How does a protein grip a surface where aromatic rings and small nonpolar side chains lie among charges and exposed backbone? It must cover the greasy parts while giving a partner to each polar group it takes away from water. Our surface, made of loops and stretches of helix, belongs to a glutathione S-transferase N-terminal domain-containing protein from Motilimonas, and our binder is a nanobody. Every structure and binding change here comes from computation, with nothing measured at the bench.

Target sequence: MTYSSKDVALYHFTACPYCRKVRDSLNEQKLNIELRDVRKHTHYHQELISKGGKATVPCLRIKEADGYRWLYESNDIIKFLKQQVK

Starting nanobody: QVQLVESGGSLVQPGGSLRLSCAASGRTSSLEVMGWFRQAPGKEREFVAAIYIKFGTPNYADSAKGRFTLSRDNTKNTVYLQMNSLKPDDTAVYYCAATSSKYTLLEEGDFDYWGQGTQVTVSS

In silico complex, binder last:
Amino acid sequence: MTYSSKDVALYHFTACPYCRKVRDSLNEQKLNIELRDVRKHTHYHQELISKGGKATVPCLRIKEADGYRWLYESNDIIKFLKQQVK
Amino acid sequence: QVQLVESGGSLVQPGGSLRLSCAASGRTSSLEVMGWFRQAPGKEREFVAAIYIKFGTPNYADSAKGRFTLSRDNTKNTVYLQMNSLKPDDTAVYYCAATSSKYTLLEEGDFDYWGQGTQVTVSS
């Protein structure tokens, strides 16, 4: 299944080096996706915990036909973005 | 286990400077982040600064940016908080904290190890 850049959002904060790895990969791929800073915005922090299930970053929220998938771990996120997102 | 020992807390006048130290001992090779929280009288403990050990990447609370500098001595498992331009609002007990978690949000609950605290008092 192929996703568009509008199907994904990255939960992150700016000074997190693991989040930077994902953002750098996005820049190399020339892919622009929504960035949700969990330290600047309380509601994104709450979404990450209550809907994603883990209070960790980076996390990629992926739009599916019947909801969202929440993908954690920076290397897994990078792999997904390269292989599944255009 | 990891033990954290803070030092350097003191009484200083407004505008002064102070350097806090935190030495880690024990099984320190698994630590991913070390940093500082503080608790003023009658307030909740709040984040000040942390450094990702592997990357050397510091992260600061807004109240600390531009005035505080966090650094680490690789050879001594020690972090330092250089505090400049101190204000009465900086008066607090400063706690060293550490975690073996890579993916922390830099929140109090993310940290596994805590020091006993060192008092910093800034008074006119």
């Amino acid at each position: 299944m192929t996703y568009s850049s509008k199907d994904v959002a990255l939960y992150h904060f700016t000074a997190c080096p693991y989040c930077r790895k994902v953002r750098d990969s996005l820049n190399e791929q020339k892919l622009n996706i929504e960035l949700r800073d969990v330290r600047k915005h309380t509601h994104y922090h709450q979404e990450l915990i209550s809907k994603g299930g883990k209070a960790t970053v980076p996390c990629l929220r992926i739009k599916e036909a019947d909801g969202y998938r929440w993908l954690y771990e920076s290397n897994d996120i990078i792999k997904f973005l390269k292989q599944q997102v255009k | 286990q990891v033990q954290l020992v803070e030092s350097g807390g003191s009484l200083v006048q407004p505008g002064g400077s102070l350097r806090l130290s935190c030495a880690a001992s024990g099984r320190t090779s698994s630590l991913e982040v070390m940093g500082w929280f503080r608790q003023a009288p009658g307030k909740e403990r709040e984040f000040v600064a942390a450094i990702y050990i592997k990357f050397g990447t510091p992260n600061y609370a807004d109240s600390a940016k531009g005035r505080f500098t966090l650094s680490r001595d690789n050879t001594k498992n020690t972090v330092y908080l250089q505090m400049n331009s101190l204000k009465p609002d900086d008066t607090a007990v400063y706690y060293c904290a550490a975690t073996s978690s890579k993916y922390t949000l830099l929140e109090e609950g993310d940290f596994d190890y805590w020091g006993q605290g060192t008092q910093v008092t800034v008074s006119s």

Numbering runs sequentially along each chain, without an antibody scheme, and mutations always refer to the binder.

At the start, the binder's CDR2 loop lays Tyr52 and Phe55 against target Pro17 and Tyr18, and Asn59 against target Ala15. Its CDR3 loop makes contact through Lys102, Tyr103, Leu105, Leu106 and Glu107.

## Mutant 1

Problem: Does Y103K+L106F improve predicted binding to the target?

Solution: No, it is a predicted regression. In CDR3, Tyr103 lies against target Tyr18, Thr56, Val57 and Pro58, hydrogen-bonds to target Glu73, and pairs backbone to backbone with target Val57. Binder Leu106 meets target Phe13. Lysine might suit the glutamate but lacks a flat ring, while phenylalanine needs more room than leucine. The mutant has no reliable placement, so either could be responsible.

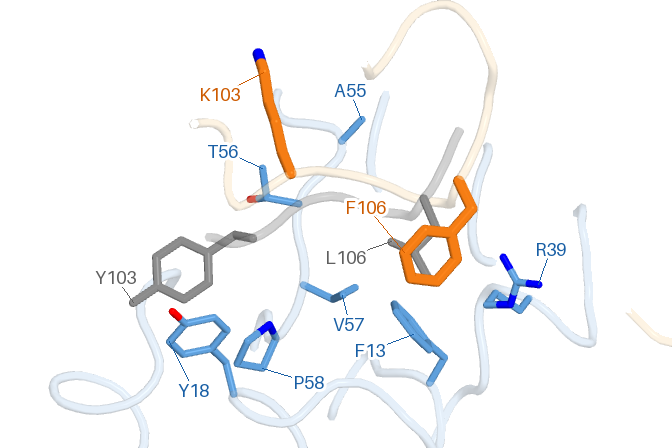
Y103K+L106F near target Phe13, Tyr18 and Val57, with old side chains gray, new ones orange and target residues blue. Here and below, any dashes link polar atoms that lie close in one sampled model; the text goes by what most predictions agree on, which may be fewer bonds.

## Mutant 2

Problem: Should Y52R+L105R go into the affinity-maturation round?

Solution: No; it is predicted to undermine binding severely. Binder Tyr52 covers target Pro17 and Tyr18, and binder Leu105 sits against target Ala55, Thr56 and Val57. No clear binding mode survives, plausibly because two long cations now face uncharged patches.

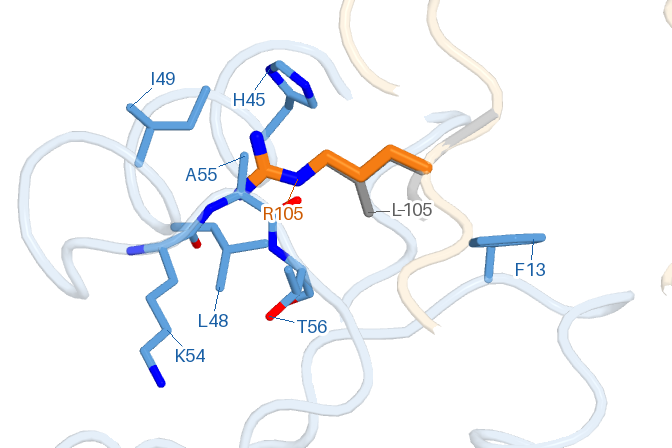
L105R, overlaid on the earlier pose, near target His45, Ala55 and Thr56.

## Mutant 3

Problem: Does S100T+L105F make this a better binder?

Solution: No, a much worse one by prediction, with no dependable pose. Binder Ser100, in CDR3, has no steady target contact. Suspicion therefore falls on binder Phe105, whose rigid ring may not fit where leucine meets target Ala55, Thr56 and Val57.

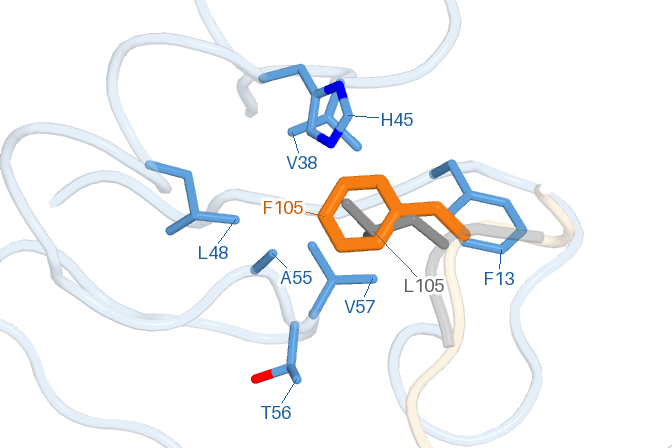
L105F near target Ala55, Thr56 and Val57.

## Mutant 4

Problem: Would ordering Y52H+Y103V+L105F+E107D give us a better binder than we have now?

Solution: No, we expect a far worse one. The binder's rings at 52 and 103 shrink or vanish, and 105 again grows. Aspartate may also be too short to keep binder Glu107's hydrogen bond to target His45. The complex is too uncertain to separate these effects.

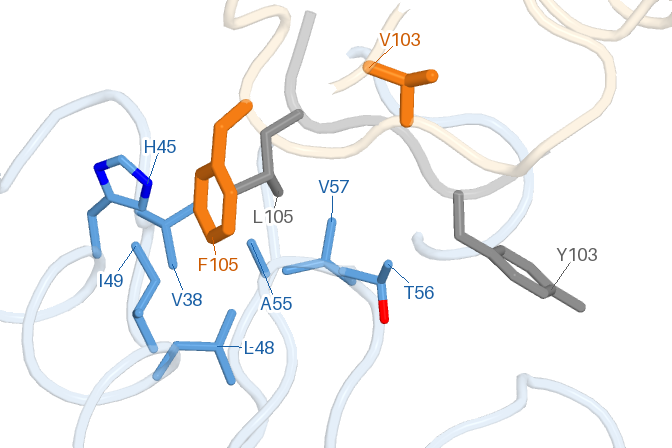
L105F+Y103V near target His45, Thr56 and Val57.

## Mutant 5

Problem: Is Y52W+T57V+L105A+E107Y a predicted improvement?

Solution: Yes, and it becomes the running best, with all four mutations carried forward. Binder Trp52 gives up target Tyr18 but spreads over Phe13, Cys16 and Pro17, while binder Val57 newly grazes target Ala15.

Binder Ala105 loses leucine's contacts, yet backbone hydrogen bonds now link both it and Leu106 to target Arg39. Binder Tyr107 trades the hydrogen bond to target His45 for one to the Val38 backbone, and rests against Arg39 and His45. Perhaps the smaller residue lets CDR3 settle closer, though no single mutation can take the credit.

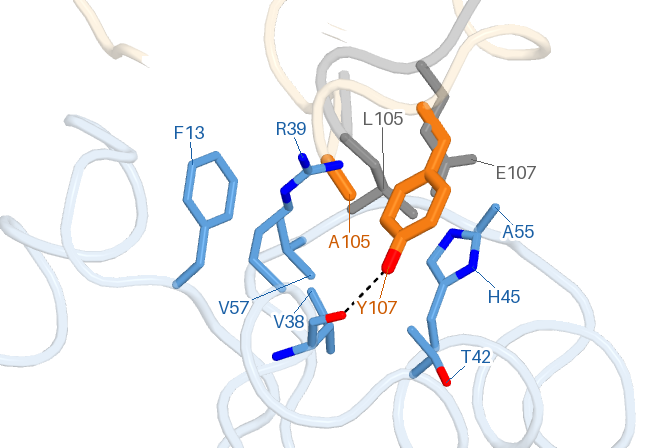
L105A+E107Y near target Val38, Arg39 and His45.

## Mutant 6

Problem: Does A105T+Y107R belong in the affinity-maturation round?

Solution: It is optional; predicted binding is about the same, and the running best stays. Binder Thr105 keeps the backbone bond to target Arg39, adds contacts with Val38, His45 and Val57, and hydrogen-bonds to His45. Binder Arg107 retains the bond to target Val38 but brings positive charge close to target Arg39. A gain and a repulsion may be cancelling.

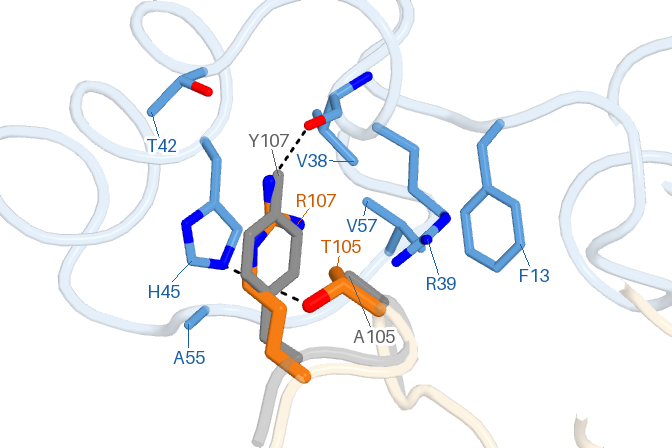
A105T+Y107R near target Val38, Arg39 and His45.

## Mutant 7

Problem: Does F55H+Y103D+L106E+D110T make the nanobody bind better?

Solution: No, far worse in the prediction, which finds no convincing pose. Binder Asp103 would put an acid where tyrosine bonds to target Glu73, inviting repulsion. The binder's nonpolar Phe55 and Leu106 also turn polar, probably a greater cost than changing its Asp110, which only brushes target Ala55.

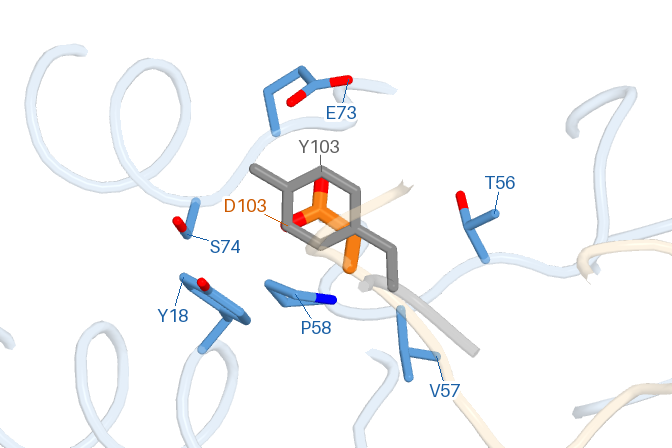
Y103D near target Tyr18, Val57 and Glu73.

## Mutant 8

Problem: Would ordering F55G+Y103L get us a better binder?

Solution: No, the model expects a much worse one and cannot place it reliably. Glycine removes the binder's ring from target Pro17 and Tyr18. Leucine keeps binder position 103 greasy, but offers neither a flat face to target Tyr18 nor a hydroxyl to Glu73.

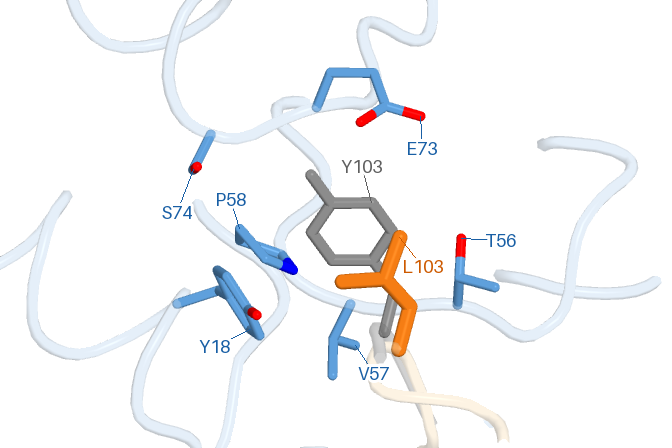
Y103L near target Tyr18, Thr56 and Glu73.

## Mutant 9

Problem: Does F55S+V57T+L106M+D110Q represent an improvement in predicted binding?

Solution: No, a large predicted regression, with no settled pose even though binder Tyr103 remains. Binder positions 57 and 110 touch the target only lightly, and methionine keeps 106 nonpolar. The likeliest cost is that serine cannot cover target Pro17 and Tyr18 as binder Phe55 does.

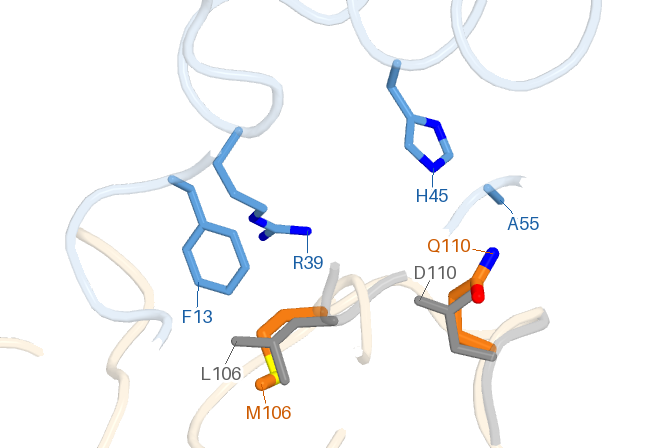
L106M+D110Q, overlaid on the earlier pose, near target Phe13, Arg39 and Ala55.

## Mutant 10

Problem: Should F55V+Y103L+A105I+Y107A enter the affinity-maturation round?

Solution: No; it seems to undermine predicted binding badly, leaving no trustworthy pose. The binder loses three rings, which together reach target Pro17, Tyr18, Arg39, His45 and Glu73, and gains bulk beside its backbone bond at 105. Nonpolar character alone appears to be no substitute for shape and hydrogen bonds.

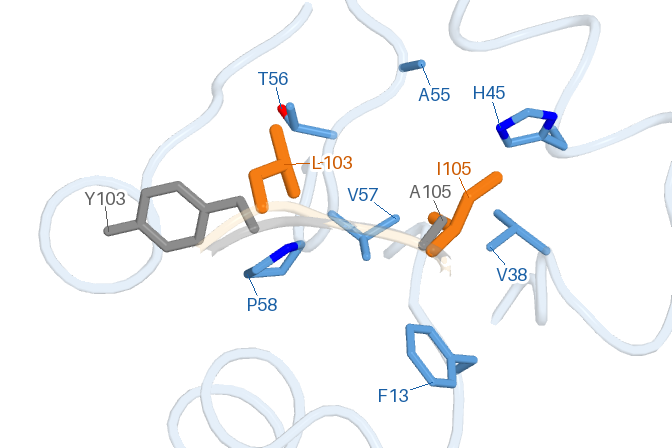
Y103L+A105I, overlaid on the earlier pose, near target Val38, His45 and Val57.

## Mutant 11

Problem: Does F55D+Y103I make ours a better binder?

Solution: No, it is computed to be far worse, and its placement is uncertain. Binder Asp55 would press a charge against target Pro17 and Tyr18, and the side chain of binder Ile103 cannot hydrogen-bond to target Glu73. As in mutant 8, both rings go together, so we cannot divide the blame.

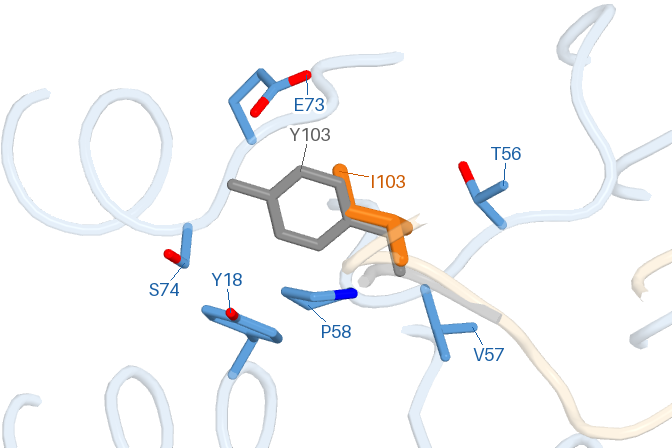
Y103I near target Tyr18, Val57 and Glu73.

## Mutant 12

Problem: If we order V33A+V57I+A105N+Y107E, do we get a better binder?

Solution: No, a much worse one is predicted, without a credible pose. Glutamate at binder position 107 might seem to suit target Arg39, but it sacrifices the ring and the hydroxyl that reach target Arg39, His45 and Val38. Binder Asn105 may disturb the neighbouring backbone bonds. Binder Val33, in CDR1, has no steady contact and binder Val57 only a faint one, so any effects there may be indirect.

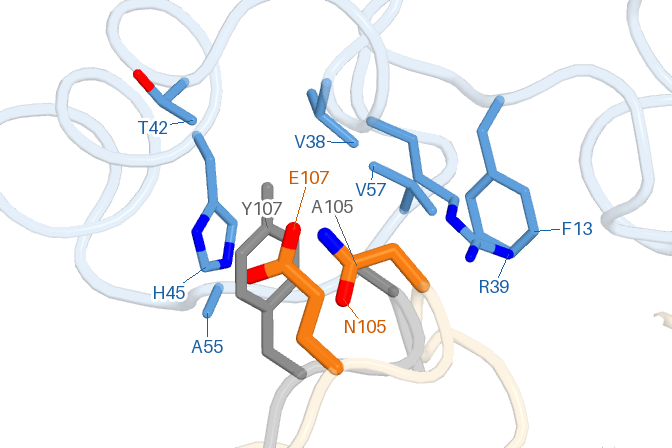
A105N+Y107E near target Val38, Arg39 and His45.

## Mutant 13

Problem: Does E32H+P58T improve predicted binding?

Solution: Yes, an improvement, and both mutations join the running best. In CDR1, His32 loses the glutamate's faint contact with target Tyr18. In CDR2, Thr58 now skims target Ala15, which binder Trp52 also reaches. Removing proline may let the loop relax, but such small contact changes do not really explain the gain.

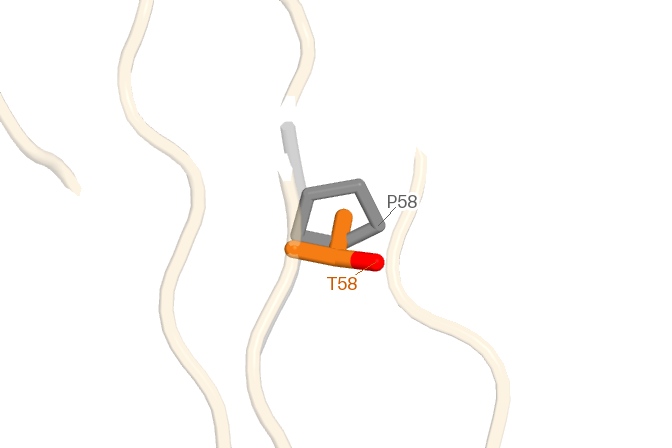
P58T, with no target residue close enough to be drawn.

## Mutant 14

Problem: Should S100T+A105T go forward into affinity maturation?

Solution: Yes; it is predicted to boost binding and becomes the running best. Binder Thr100, like the serine before it, makes no steady contact. Binder Thr105 keeps the backbone bond to target Arg39, nestles among Val38, His45, Thr56 and Val57, and hydrogen-bonds to His45. A methyl and a hydroxyl suit this small, partly polar space. This supports our reading of mutant 6, although neither mutant tests threonine alone.

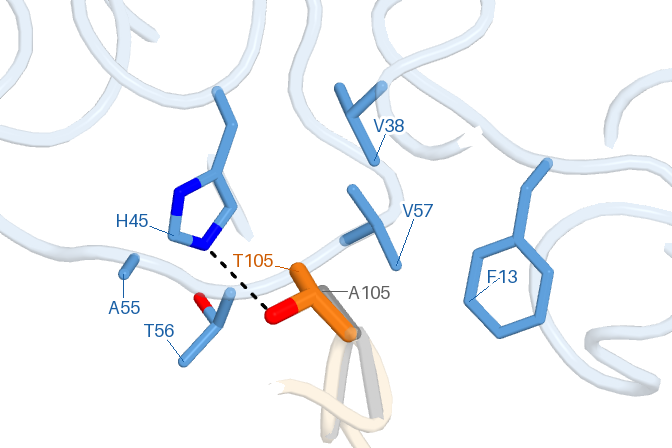
A105T near target Val38, His45, Thr56 and Val57.

## Mutant 15

Problem: Does W52S+T104L+L106E+D110M make this a better binder?

Solution: No, a far worse one by prediction, with no secure pose. Serine cannot replace binder Trp52 across target Phe13, Ala15, Cys16 and Pro17, and binder Glu106 would bring charge to target Phe13. Extra grease at the binder's lightly engaged positions 104 and 110 does not rescue it.

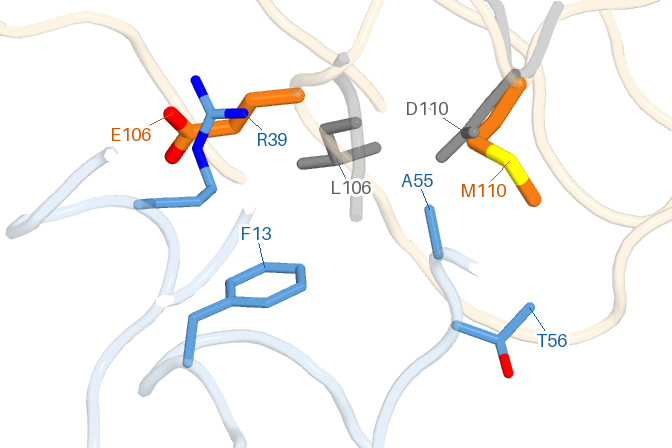
L106E+D110M, overlaid on the earlier pose, near target Phe13, Arg39 and Ala55.

## Mutant 16

Problem: Would an order for W52S+T105W bring us a better binder?

Solution: No, we expect a much worse one, and no pose is convincing. The binder loses its broad ring over target Phe13 and Pro17, and gains one where threonine fits between target His45 and Val57. This probably leaves a gap in one place and crowding in the other.

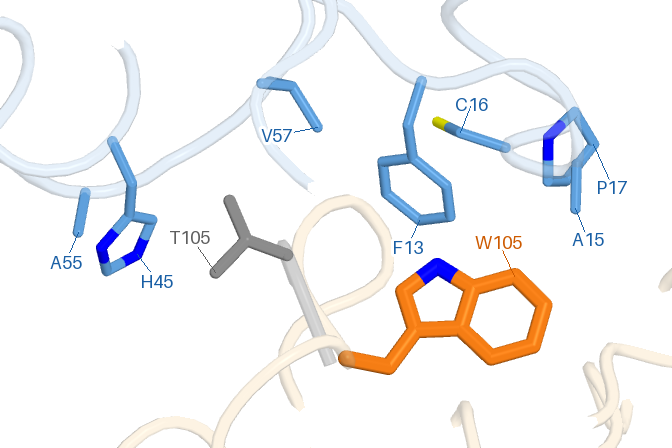
T105W, overlaid on the earlier pose, near target Phe13, His45 and Val57.

## Mutant 17

Problem: Is F55Q+Y103N+T105L+L106A an improvement in predicted binding?

Solution: No, a steep predicted regression, with the binding mode unresolved. Amides replace two binder rings that meet target Tyr18, and binder Ala106 offers little to target Phe13. Leucine, workable at 105 in the starting nanobody, cannot supply threonine's hydrogen bond to target His45.

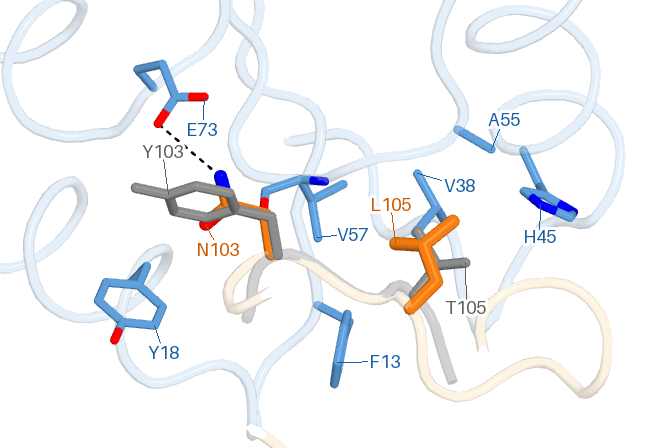
T105L+Y103N near target Tyr18, His45 and Glu73.

## Mutant 18

Problem: Should K102H+Y103F go into the affinity-maturation round?

Solution: No; it is predicted to weaken binding. Binder His102 keeps lysine's contact with target Tyr18 and adds a hydrogen bond to it. Binder Phe103 preserves the ring contacts and the backbone pairing with target Val57, but loses the bond to Glu73. That missing hydroxyl is the likeliest cause, though histidine may contribute.

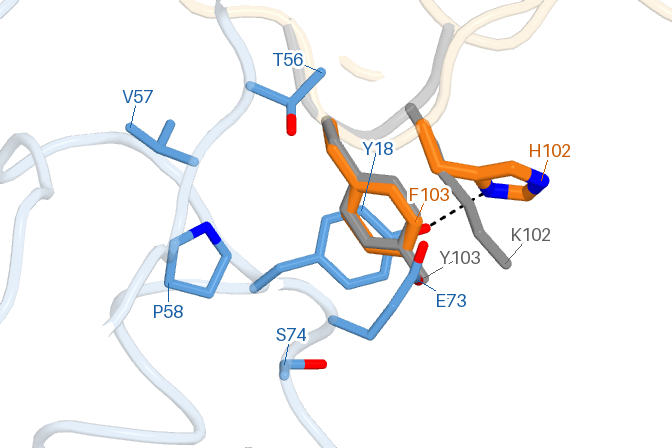
Y103F+K102H near target Tyr18, Val57 and Glu73.

## Mutant 19

Problem: Does F55Y+Y103N+Y107F+D110W make the nanobody a better binder?

Solution: No, a far worse one in the prediction. Binder Tyr55 still covers target Pro17 and Tyr18, and binder Trp110 leans on target Ala55. Binder Asn103 keeps the backbone pairing and touches target Thr56, but loses Tyr18 and Glu73. Binder Phe107 meets target Arg39, Thr42 and His45, yet drops the bond to Val38. The added contacts apparently cannot repay these losses.

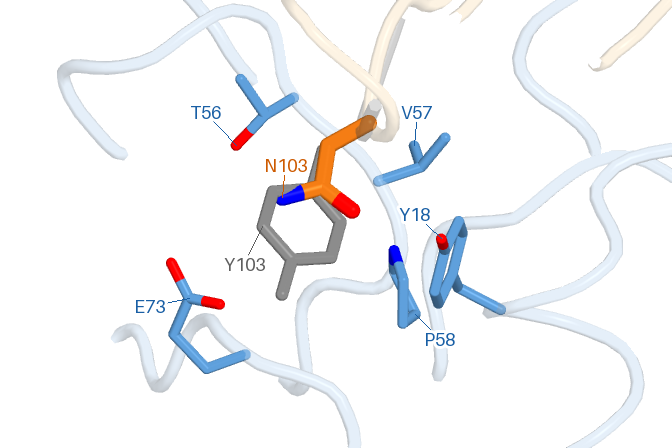
Y103N near target Tyr18, Thr56 and Glu73.

## What this target asks of a binder

The best design is mutant 14, carrying E32H+Y52W+T57V+P58T+S100T+L105T+E107Y. Its modelled interface is confident, and its predicted binding is far better than the starting nanobody's.

Final sequence: QVQLVESGGSLVQPGGSLRLSCAASGRTSSLHVMGWFRQAPGKEREFVAAIWIKFGVTNYADSAKGRFTLSRDNTKNTVYLQMNSLKPDDTAVYYCAATTSKYTTLYEGDFDYWGQGTQVTVSS

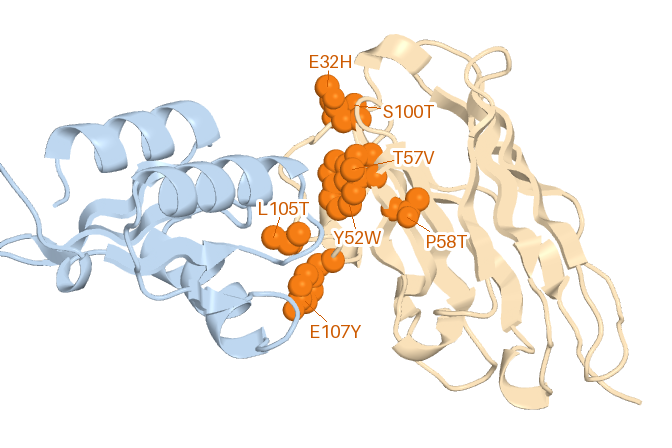
The final complex, with the target pale blue, the binder pale orange and side chains that differ from the start as orange spheres.

The predictions favor tyrosine at binder position 103, with its ring against target Tyr18, its hydroxyl at Glu73 and its backbone paired with Val57. Every mutant that replaces it fares worse, though each carries other mutations too. In CDR2, they favor broad aromatics: Trp52 over target Phe13 through Pro17, and Phe55 over target Pro17 and Tyr18.

Further along CDR3, they favor a compact Thr105 that hydrogen-bonds to target His45, a nonpolar Leu106 against target Phe13, and backbone bonds from both to target Arg39. Binder position 107 seems to want a long hydrogen-bond donor such as tyrosine, able to reach the backbone of target Val38.

They argue against stripping these rings or hydroxyls, forcing a large side chain into binder position 105, setting charges on the nonpolar patches, and placing like charges beside target Arg39 or Glu73.